Q: The target is a bacterial acylphosphatase: MIRYHIIVQGRVQGVGFRYFVQYTASLLNITGTATNLDNGDVEIFAQGDNEHVDAFLARVKRGNGFSRVIECKVEELPSLEKEKSFRIV

The starting nanobody is: EVQLVESGGGVVQPGGSLRLSCAASGFTFIPEVMYWYRQAAGIERELIASISWDGSTKYVDSVKGRFTISRDNSENTMYLQMNSLRAEDTGLYYCAAITVNFFSPDPVKSYWGQGTLVTVSS

The predicted pose of the binder on its target:
Amino acid sequence: MIRYHIIVQGRVQGVGFRYFVQYTASLLNITGTATNLDNGDVEIFAQGDNEHVDAFLARVKRGNGFSRVIECKVEELPSLEKEKSFRIV
Amino acid sequence: EVQLVESGGGVVQPGGSLRLSCAASGFTFIPEVMYWYRQAAGIERELIASISWDGSTKYVDSVKGRFTISRDNSENTMYLQMNSLRAEDTGLYYCAAITVNFFSPDPVKSYWGQGTLVTVSS
Repeated sequence: MIRYHIIVQGRVQGVGFRYFVQYTASLLNITGTATNLDNGDVEIFAQGDNEHVDAFLARVKRGNGFSRVIECKVEELPSLEKEKSFRIV
Repeated sequence: EVQLVESGGGVVQPGGSLRLSCAASGFTFIPEVMYWYRQAAGIERELIASISWDGSTKYVDSVKGRFTISRDNSENTMYLQMNSLRAEDTGLYYCAAITVNFFSPDPVKSYWGQGTLVTVSS
């Protein structure tokens, strides 16, 4: 079990990106959140099995065809107990 | 049919080097992440390195600075350069891959090779 804090930079707001992130998370059993930040970035917290979190990050970087991910800043965090879903907040 | 085939294993002295290859075939899309695992006798298989489609890498501490994972997406081949080998690196080395395909009724798939044996002994 691993948890990441991810800041996604690029054309990632107003293009369905957070819904795409949530769907990807559901397929890979990732819990966490995705939030639009005022500066145009998306903030993601993602927790799950190590292999699945790596695949999640890799897939999110590819984007949904309408988004353009320029950079992801990733920091590892301590895991949370009892987080059960991936929410857009 | 999707296949992962490892090669390059063998017997080497401590301090020596080996280069493992993982040839991937039958994929419709480049896998999101490819992995090297190893399994020593009597213990569970452990992840040692991973590489994403964009070239980003991760390593466990026991191999950092000694092993280098790389990936040639045009040939669907992953490599593991192993330097400064130690007796504890002995084991069966597997490659693995995860794909995420939203157009599949089973969108997340994992694939495994059969392994290549690395023996480090004097």

A: All structures and binding outcomes discussed here are computed, not measured.

Q: Numbering each chain sequentially, what happens with F to M at position 102 of the binder?

A: F102, in CDR3, rests against target F20, Y23, L27 and R59. Predicted affinity is about level, so the parent stays. Methionine keeps F20, Y23 and L27 and trades R59 for T24, suggesting that another large hydrophobic side chain can cover this patch.

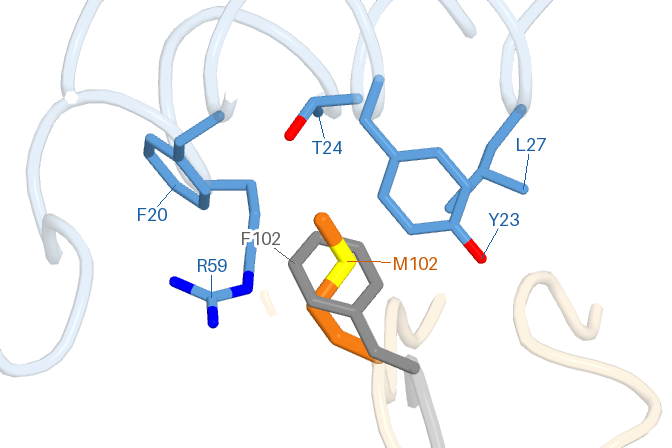
F to M at position 102, old side chain gray and new orange, with target F20, Y23, T24, L27 and R59 in blue. Throughout, dashed lines are the polar contacts of just the one model drawn; only those that persist from model to model count as bonds in the text.

Q: What about Y to E at position 35, I to M at 98, V to E at 100 and F to D at 102?

A: Binder Y35 hydrogen-bonds to target E51's backbone, while the others touch target residues including A55, L28 and F20. Predicted affinity falls sharply, and no reliable pose emerges. Acids beside E51 and hydrophobic surface are plausible culprits, though no edit is isolated.

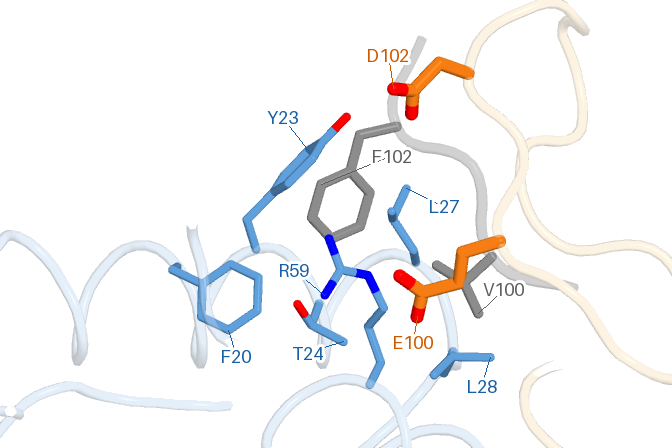
V to E at position 100 and F to D at 102, overlaid on the parent's pose near target F20, L28 and R59.

Q: And W to D at position 53?

A: This CDR2 tryptophan lies against target A58, K61 and R62 and hydrogen-bonds to A58's backbone. The variant comes out behind in the prediction. Aspartate forms a salt bridge with R62, which apparently cannot replace the ring's broad contact and hydrogen bond.

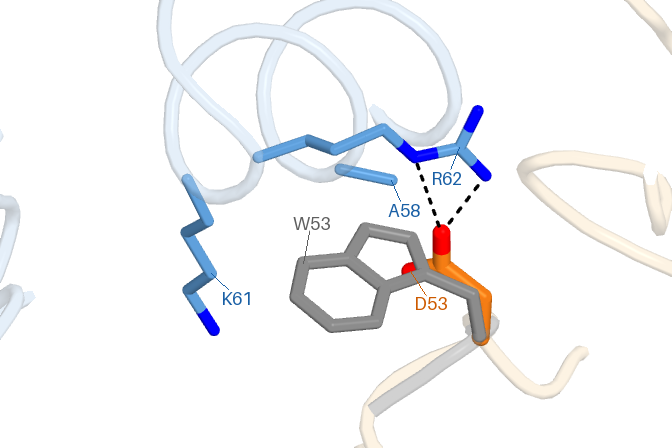
W to D at position 53, with target A58, K61 and R62.

Q: How does P to Y at position 31 fare?

A: P31, in CDR1, only grazes target R62. The edit is expected to hurt badly, leaving the binder's placement uncertain. So slight a contact doesn't explain this; proline may hold the loop in shape, or tyrosine may not fit.

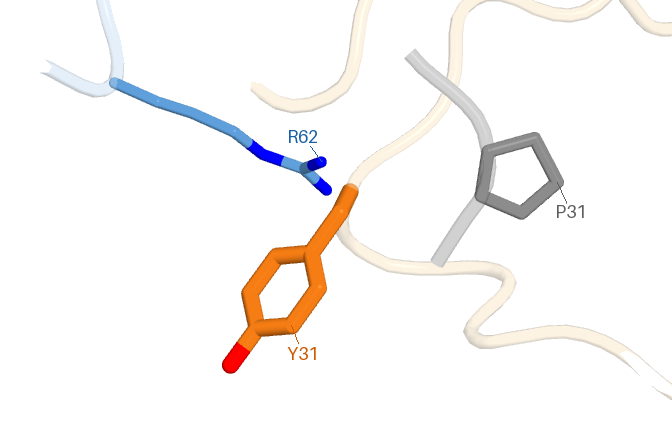
P to Y at position 31, overlaid on the parent's pose near target R62.

Q: What does S to T at position 110 do?

A: S110, in CDR3, has no lasting contact with the target. Predicted affinity rises, and this variant becomes the parent. Threonine makes no steady contact either, but binder framework residue L47 now meets target E51, so the benefit may be indirect.

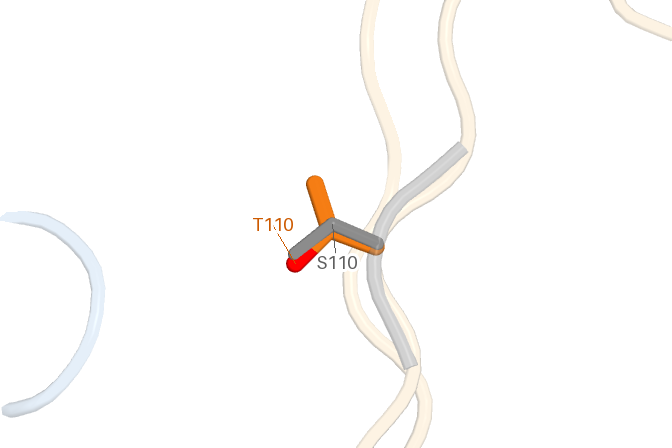
S to T at position 110, with no target residue near enough to draw.

Q: And K to R at position 58?

A: K58, in CDR2, hydrogen-bonds to target Y4 and forms a salt bridge with target D54. The variant comes out ahead in the prediction and is the new parent. Arginine keeps the bridge and exchanges Y4 for contact with target N50, including a backbone hydrogen bond, while binder Y37 loses its bond to target E51. Its broader charged group may span N50 and D54 better.

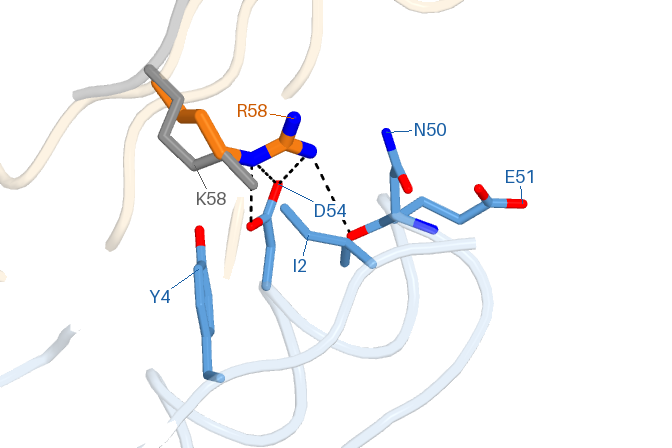
K to R at position 58, with target Y4, N50 and D54.

Q: What about V to R at position 33, Y to N at 35, I to L at 98 and V to W at 100?

A: Between them, the old residues touch target E51, D54, A55 and R59. The prediction puts this variant far behind, without a dependable pose. Arginine and tryptophan may crowd spaces that suit valine, but the effects can't be separated.

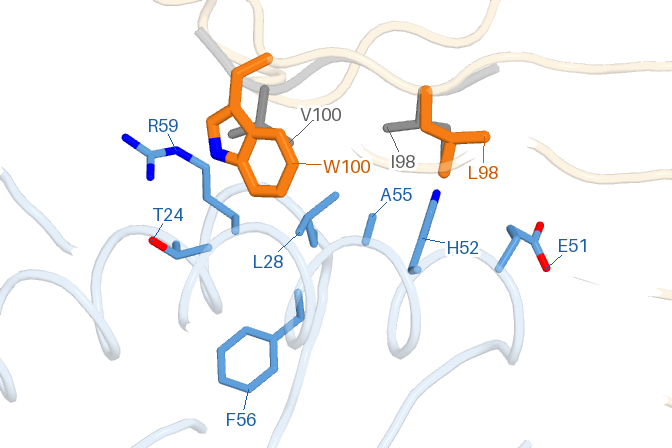
V to W at position 100 and I to L at 98, overlaid on the parent's pose near target L28, A55 and R59.

Q: How about I to V at position 98?

A: I98, in CDR3, sits against target A55. Predicted affinity falls. Valine still reaches A55, while at target E51, binder Y37 regains its bond and binder L47 loses contact. The shorter side chain probably fills the space less well.

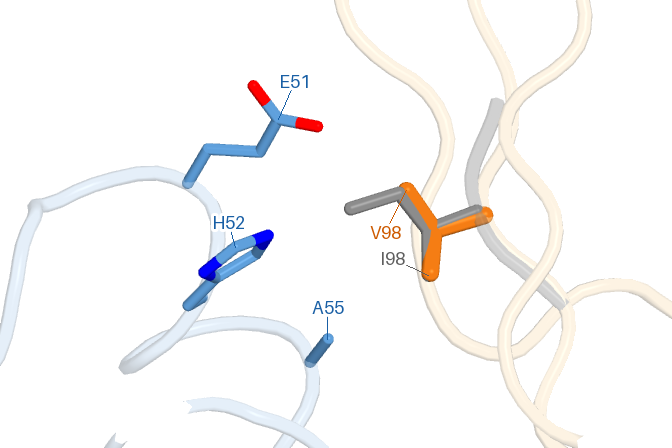
I to V at position 98, with target E51, H52 and A55.

Q: And I to L at position 98?

A: Against the parent, with isoleucine on target A55, the prediction is about even, and the edit isn't kept. Leucine also touches A55, though binder R58 no longer leans on target N50. Equal hydrophobic bulk seems to serve equally well.

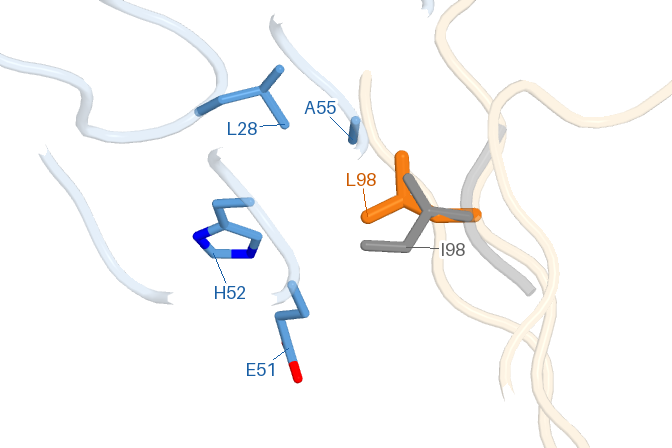
I to L at position 98, with target L28, E51, H52 and A55.

Q: And I to D at position 98?

A: Replacing that same neighbor of target A55 is expected to hurt severely, and no trustworthy pose results. Burying a charge there, near acidic target E51, is probably costly.

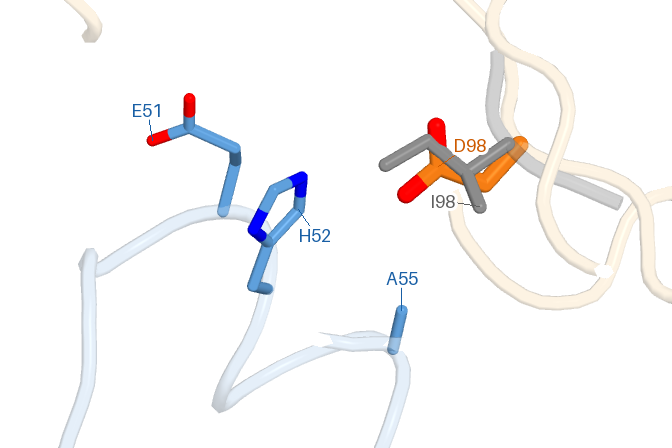
I to D at position 98, overlaid on the parent's pose near target E51, H52 and A55.

Q: What about I to L at position 98, V to I at 100, N to D at 101 and S to A at 104?

A: In CDR3, I98 touches target A55 and V100 touches target R59; the other two make no steady contact. Predicted affinity rises, and all four edits pass into the new parent. L98 and I100 keep those partners, and I100 adds a backbone hydrogen bond to R59. D101 and A104 remain unengaged, and binder E32 loses contact with target A58. The new bond may contribute, but no single edit can take the credit.

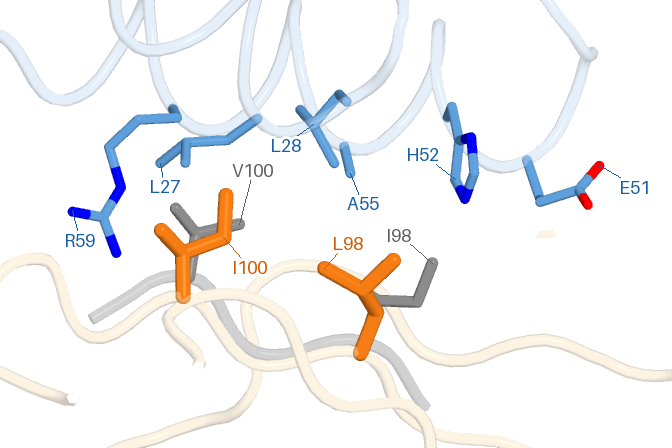
V to I at position 100 and I to L at 98, with target L28, A55 and R59.

Q: How about F to S at position 29, W to L at 53, F to G at 102 and P to S at 107?

A: Binder F29 has no steady partner, W53 covers target A58, K61 and R62, and binder F102 and P107 cover the patch around target L27. The variant lands far behind in the prediction. S29 stays unengaged, and the other replacements merely brush the target. Binder E32 stops resting against target R59, while binder I100 and F103 pick up target L28 and Y23, respectively. These gains probably cannot offset the lost ring contacts.

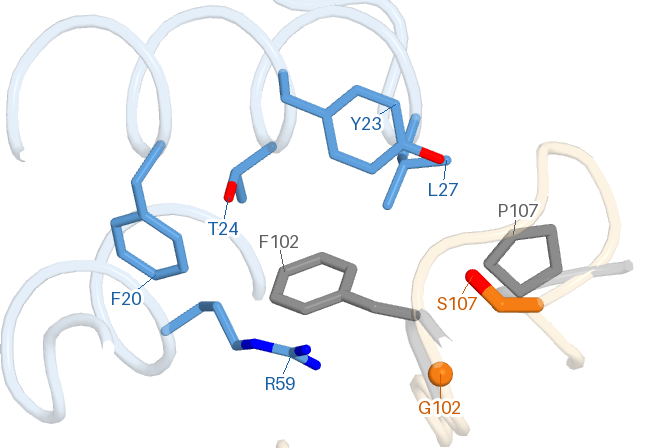
F to G at position 102 and P to S at 107, with target F20, Y23, L27 and R59.

Q: What does F to Y at position 102 do?

A: Binder F102 still meets target F20, Y23, L27 and R59. Predicted affinity hardly moves, so the parent stays. Tyrosine keeps those contacts and hydrogen-bonds to target T24, perhaps only repaying the cost of taking its hydroxyl out of water.

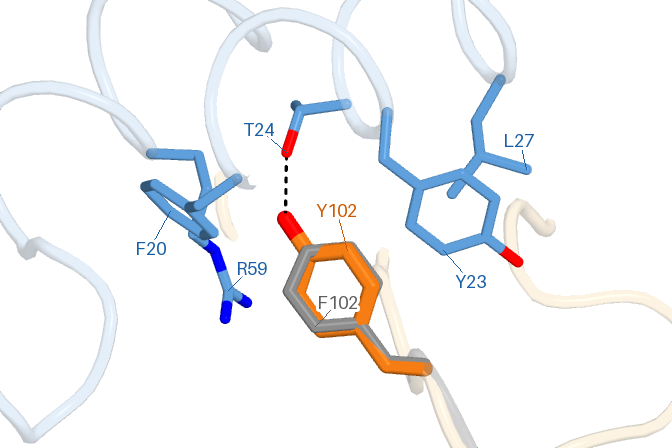
F to Y at position 102, with target F20, Y23, T24, L27 and R59.

Q: And E to Y at position 32, Y to N at 35, R to T at 58 and I to W at 100?

A: Binder E32 forms salt bridges with target R59 and R62, as binder R58 does with target D54. Binder Y35 and I100 bond to target E51 and R59, respectively. Predicted affinity falls steeply, with no settled pose. Removing the charge pairs could contribute, as could added bulk at position 100.

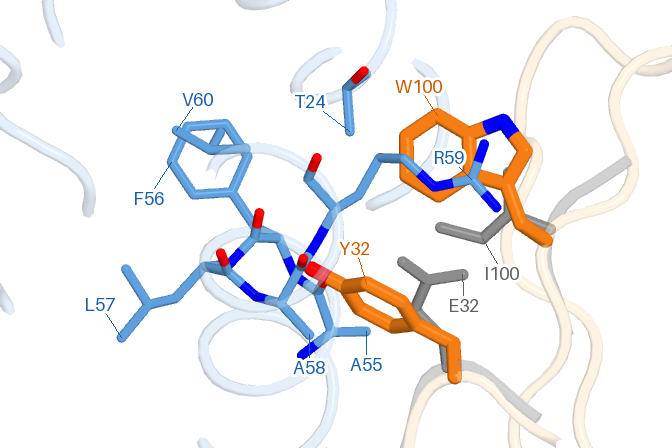
I to W at position 100 and E to Y at 32, overlaid on the parent's pose near target A55, A58 and R59.

Q: What about S to T at position 52?

A: S52, in CDR2, lightly brushes target D54 and A58. The edit is expected to hurt. Threonine presses on A58, and binder E32 and R58 gain contact with target A55 and I2, respectively. The added contacts don't explain the loss.

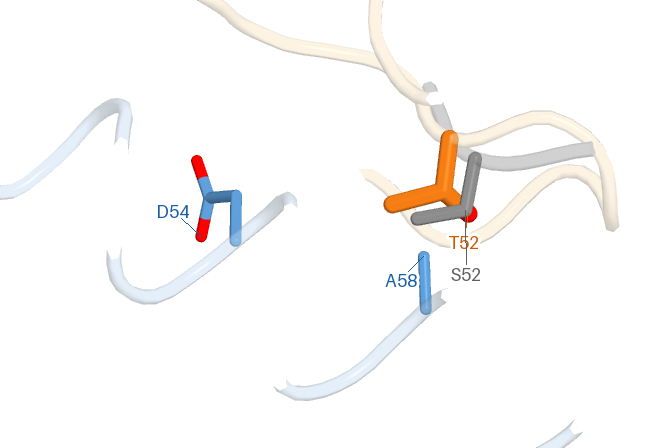
S to T at position 52, with target D54 and A58.

Q: How does Y to L at position 35 fare?

A: Y35, in CDR1, lies against target E51 and hydrogen-bonds to its backbone. The variant comes out behind in the prediction. Leucine keeps the contact without the bond, while binder L98 gains target E51 and binder I100 gains target L28. Tyrosine's reach and hydroxyl likely matter.

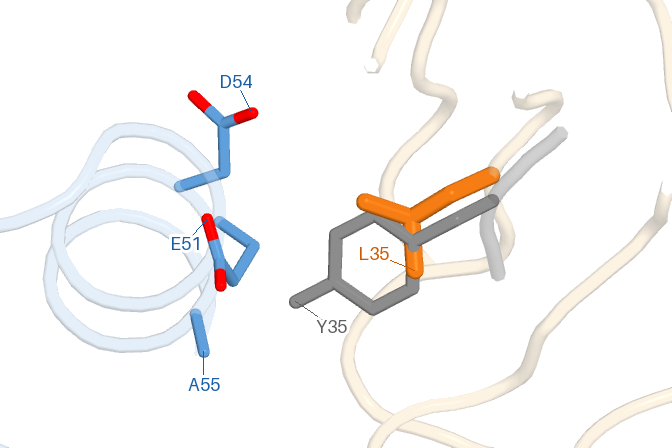
Y to L at position 35, with target E51, D54 and A55.

Q: What about I to M at position 30, Y to R at 35, S to K at 50 and W to V at 53?

A: Binder I30 grazes target R62, while binder Y35, S50 and W53 hydrogen-bond to target E51, D54 and A58, respectively. Together the edits are expected to hurt greatly, and the pose becomes uncertain. Replacing Y35 or W53 alone already lowers predicted affinity, so both may contribute.

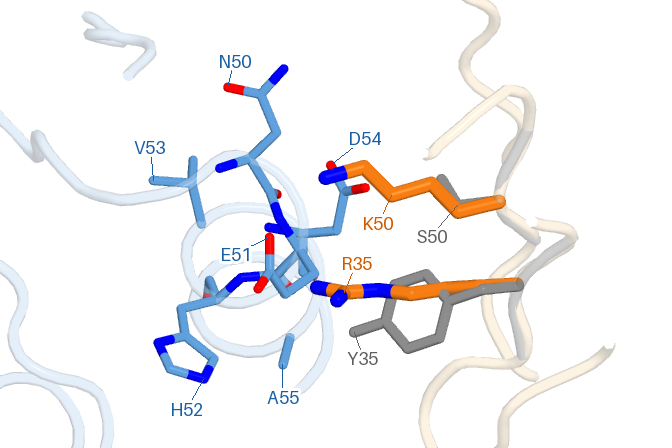
Y to R at position 35 and S to K at 50, overlaid on the parent's pose near target N50, E51 and D54.

Q: And R to F at position 58?

A: Binder R58 lies along target N50 and D54, forming a salt bridge with the latter. Predicted affinity falls a long way. Phenylalanine only skims both residues, suggesting that the positive charge shared by lysine and arginine is important.

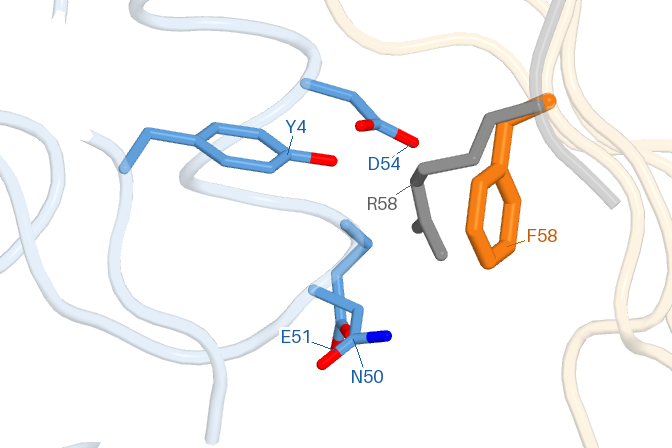
R to F at position 58, with target Y4, N50, E51 and D54.

Q: Which design is best overall?

A: The current parent, which carries R58, L98, I100, D101, A104 and T110. It comes out far ahead of the start in the prediction, with a confidently modelled interface.

Its sequence is: EVQLVESGGGVVQPGGSLRLSCAASGFTFIPEVMYWYRQAAGIERELIASISWDGSTRYVDSVKGRFTISRDNSENTMYLQMNSLRAEDTGLYYCAALTIDFFAPDPVKTYWGQGTLVTVSS

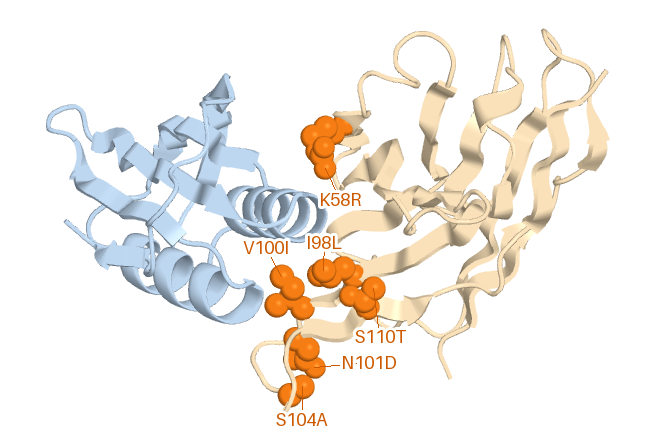
The final complex, target pale blue and binder pale orange, with side chains that differ from the start as orange spheres.

Q: What does this target want from a binder?

A: The predictions favor hydrophobic cover on its helices, combined with matched charges. Binder position 102 suits a large side chain, F, Y or M, over target F20, Y23 and L27, with binder P107 and V108 also covering L27. Position 98 suits I or L against target A55, and the best design sets I100 against target R59. Binder W53 and Y35 each supply a ring and a hydrogen bond to the target's backbone.

For charge, the predictions favor a positive residue at binder position 58, preferably arginine, facing target D54. The model also pairs binder E32 with target R59 and R62, and binder D54 with target K61, though no variant isolates those pairs. Threonine is favored at 110 despite making no steady contact.

The predictions argue against shrinking or adding an acid at position 98, removing the charge at 58, giving up the rings at 35 and 53, and assuming that lightly touching binder residues such as P31 and S52 are free to grow.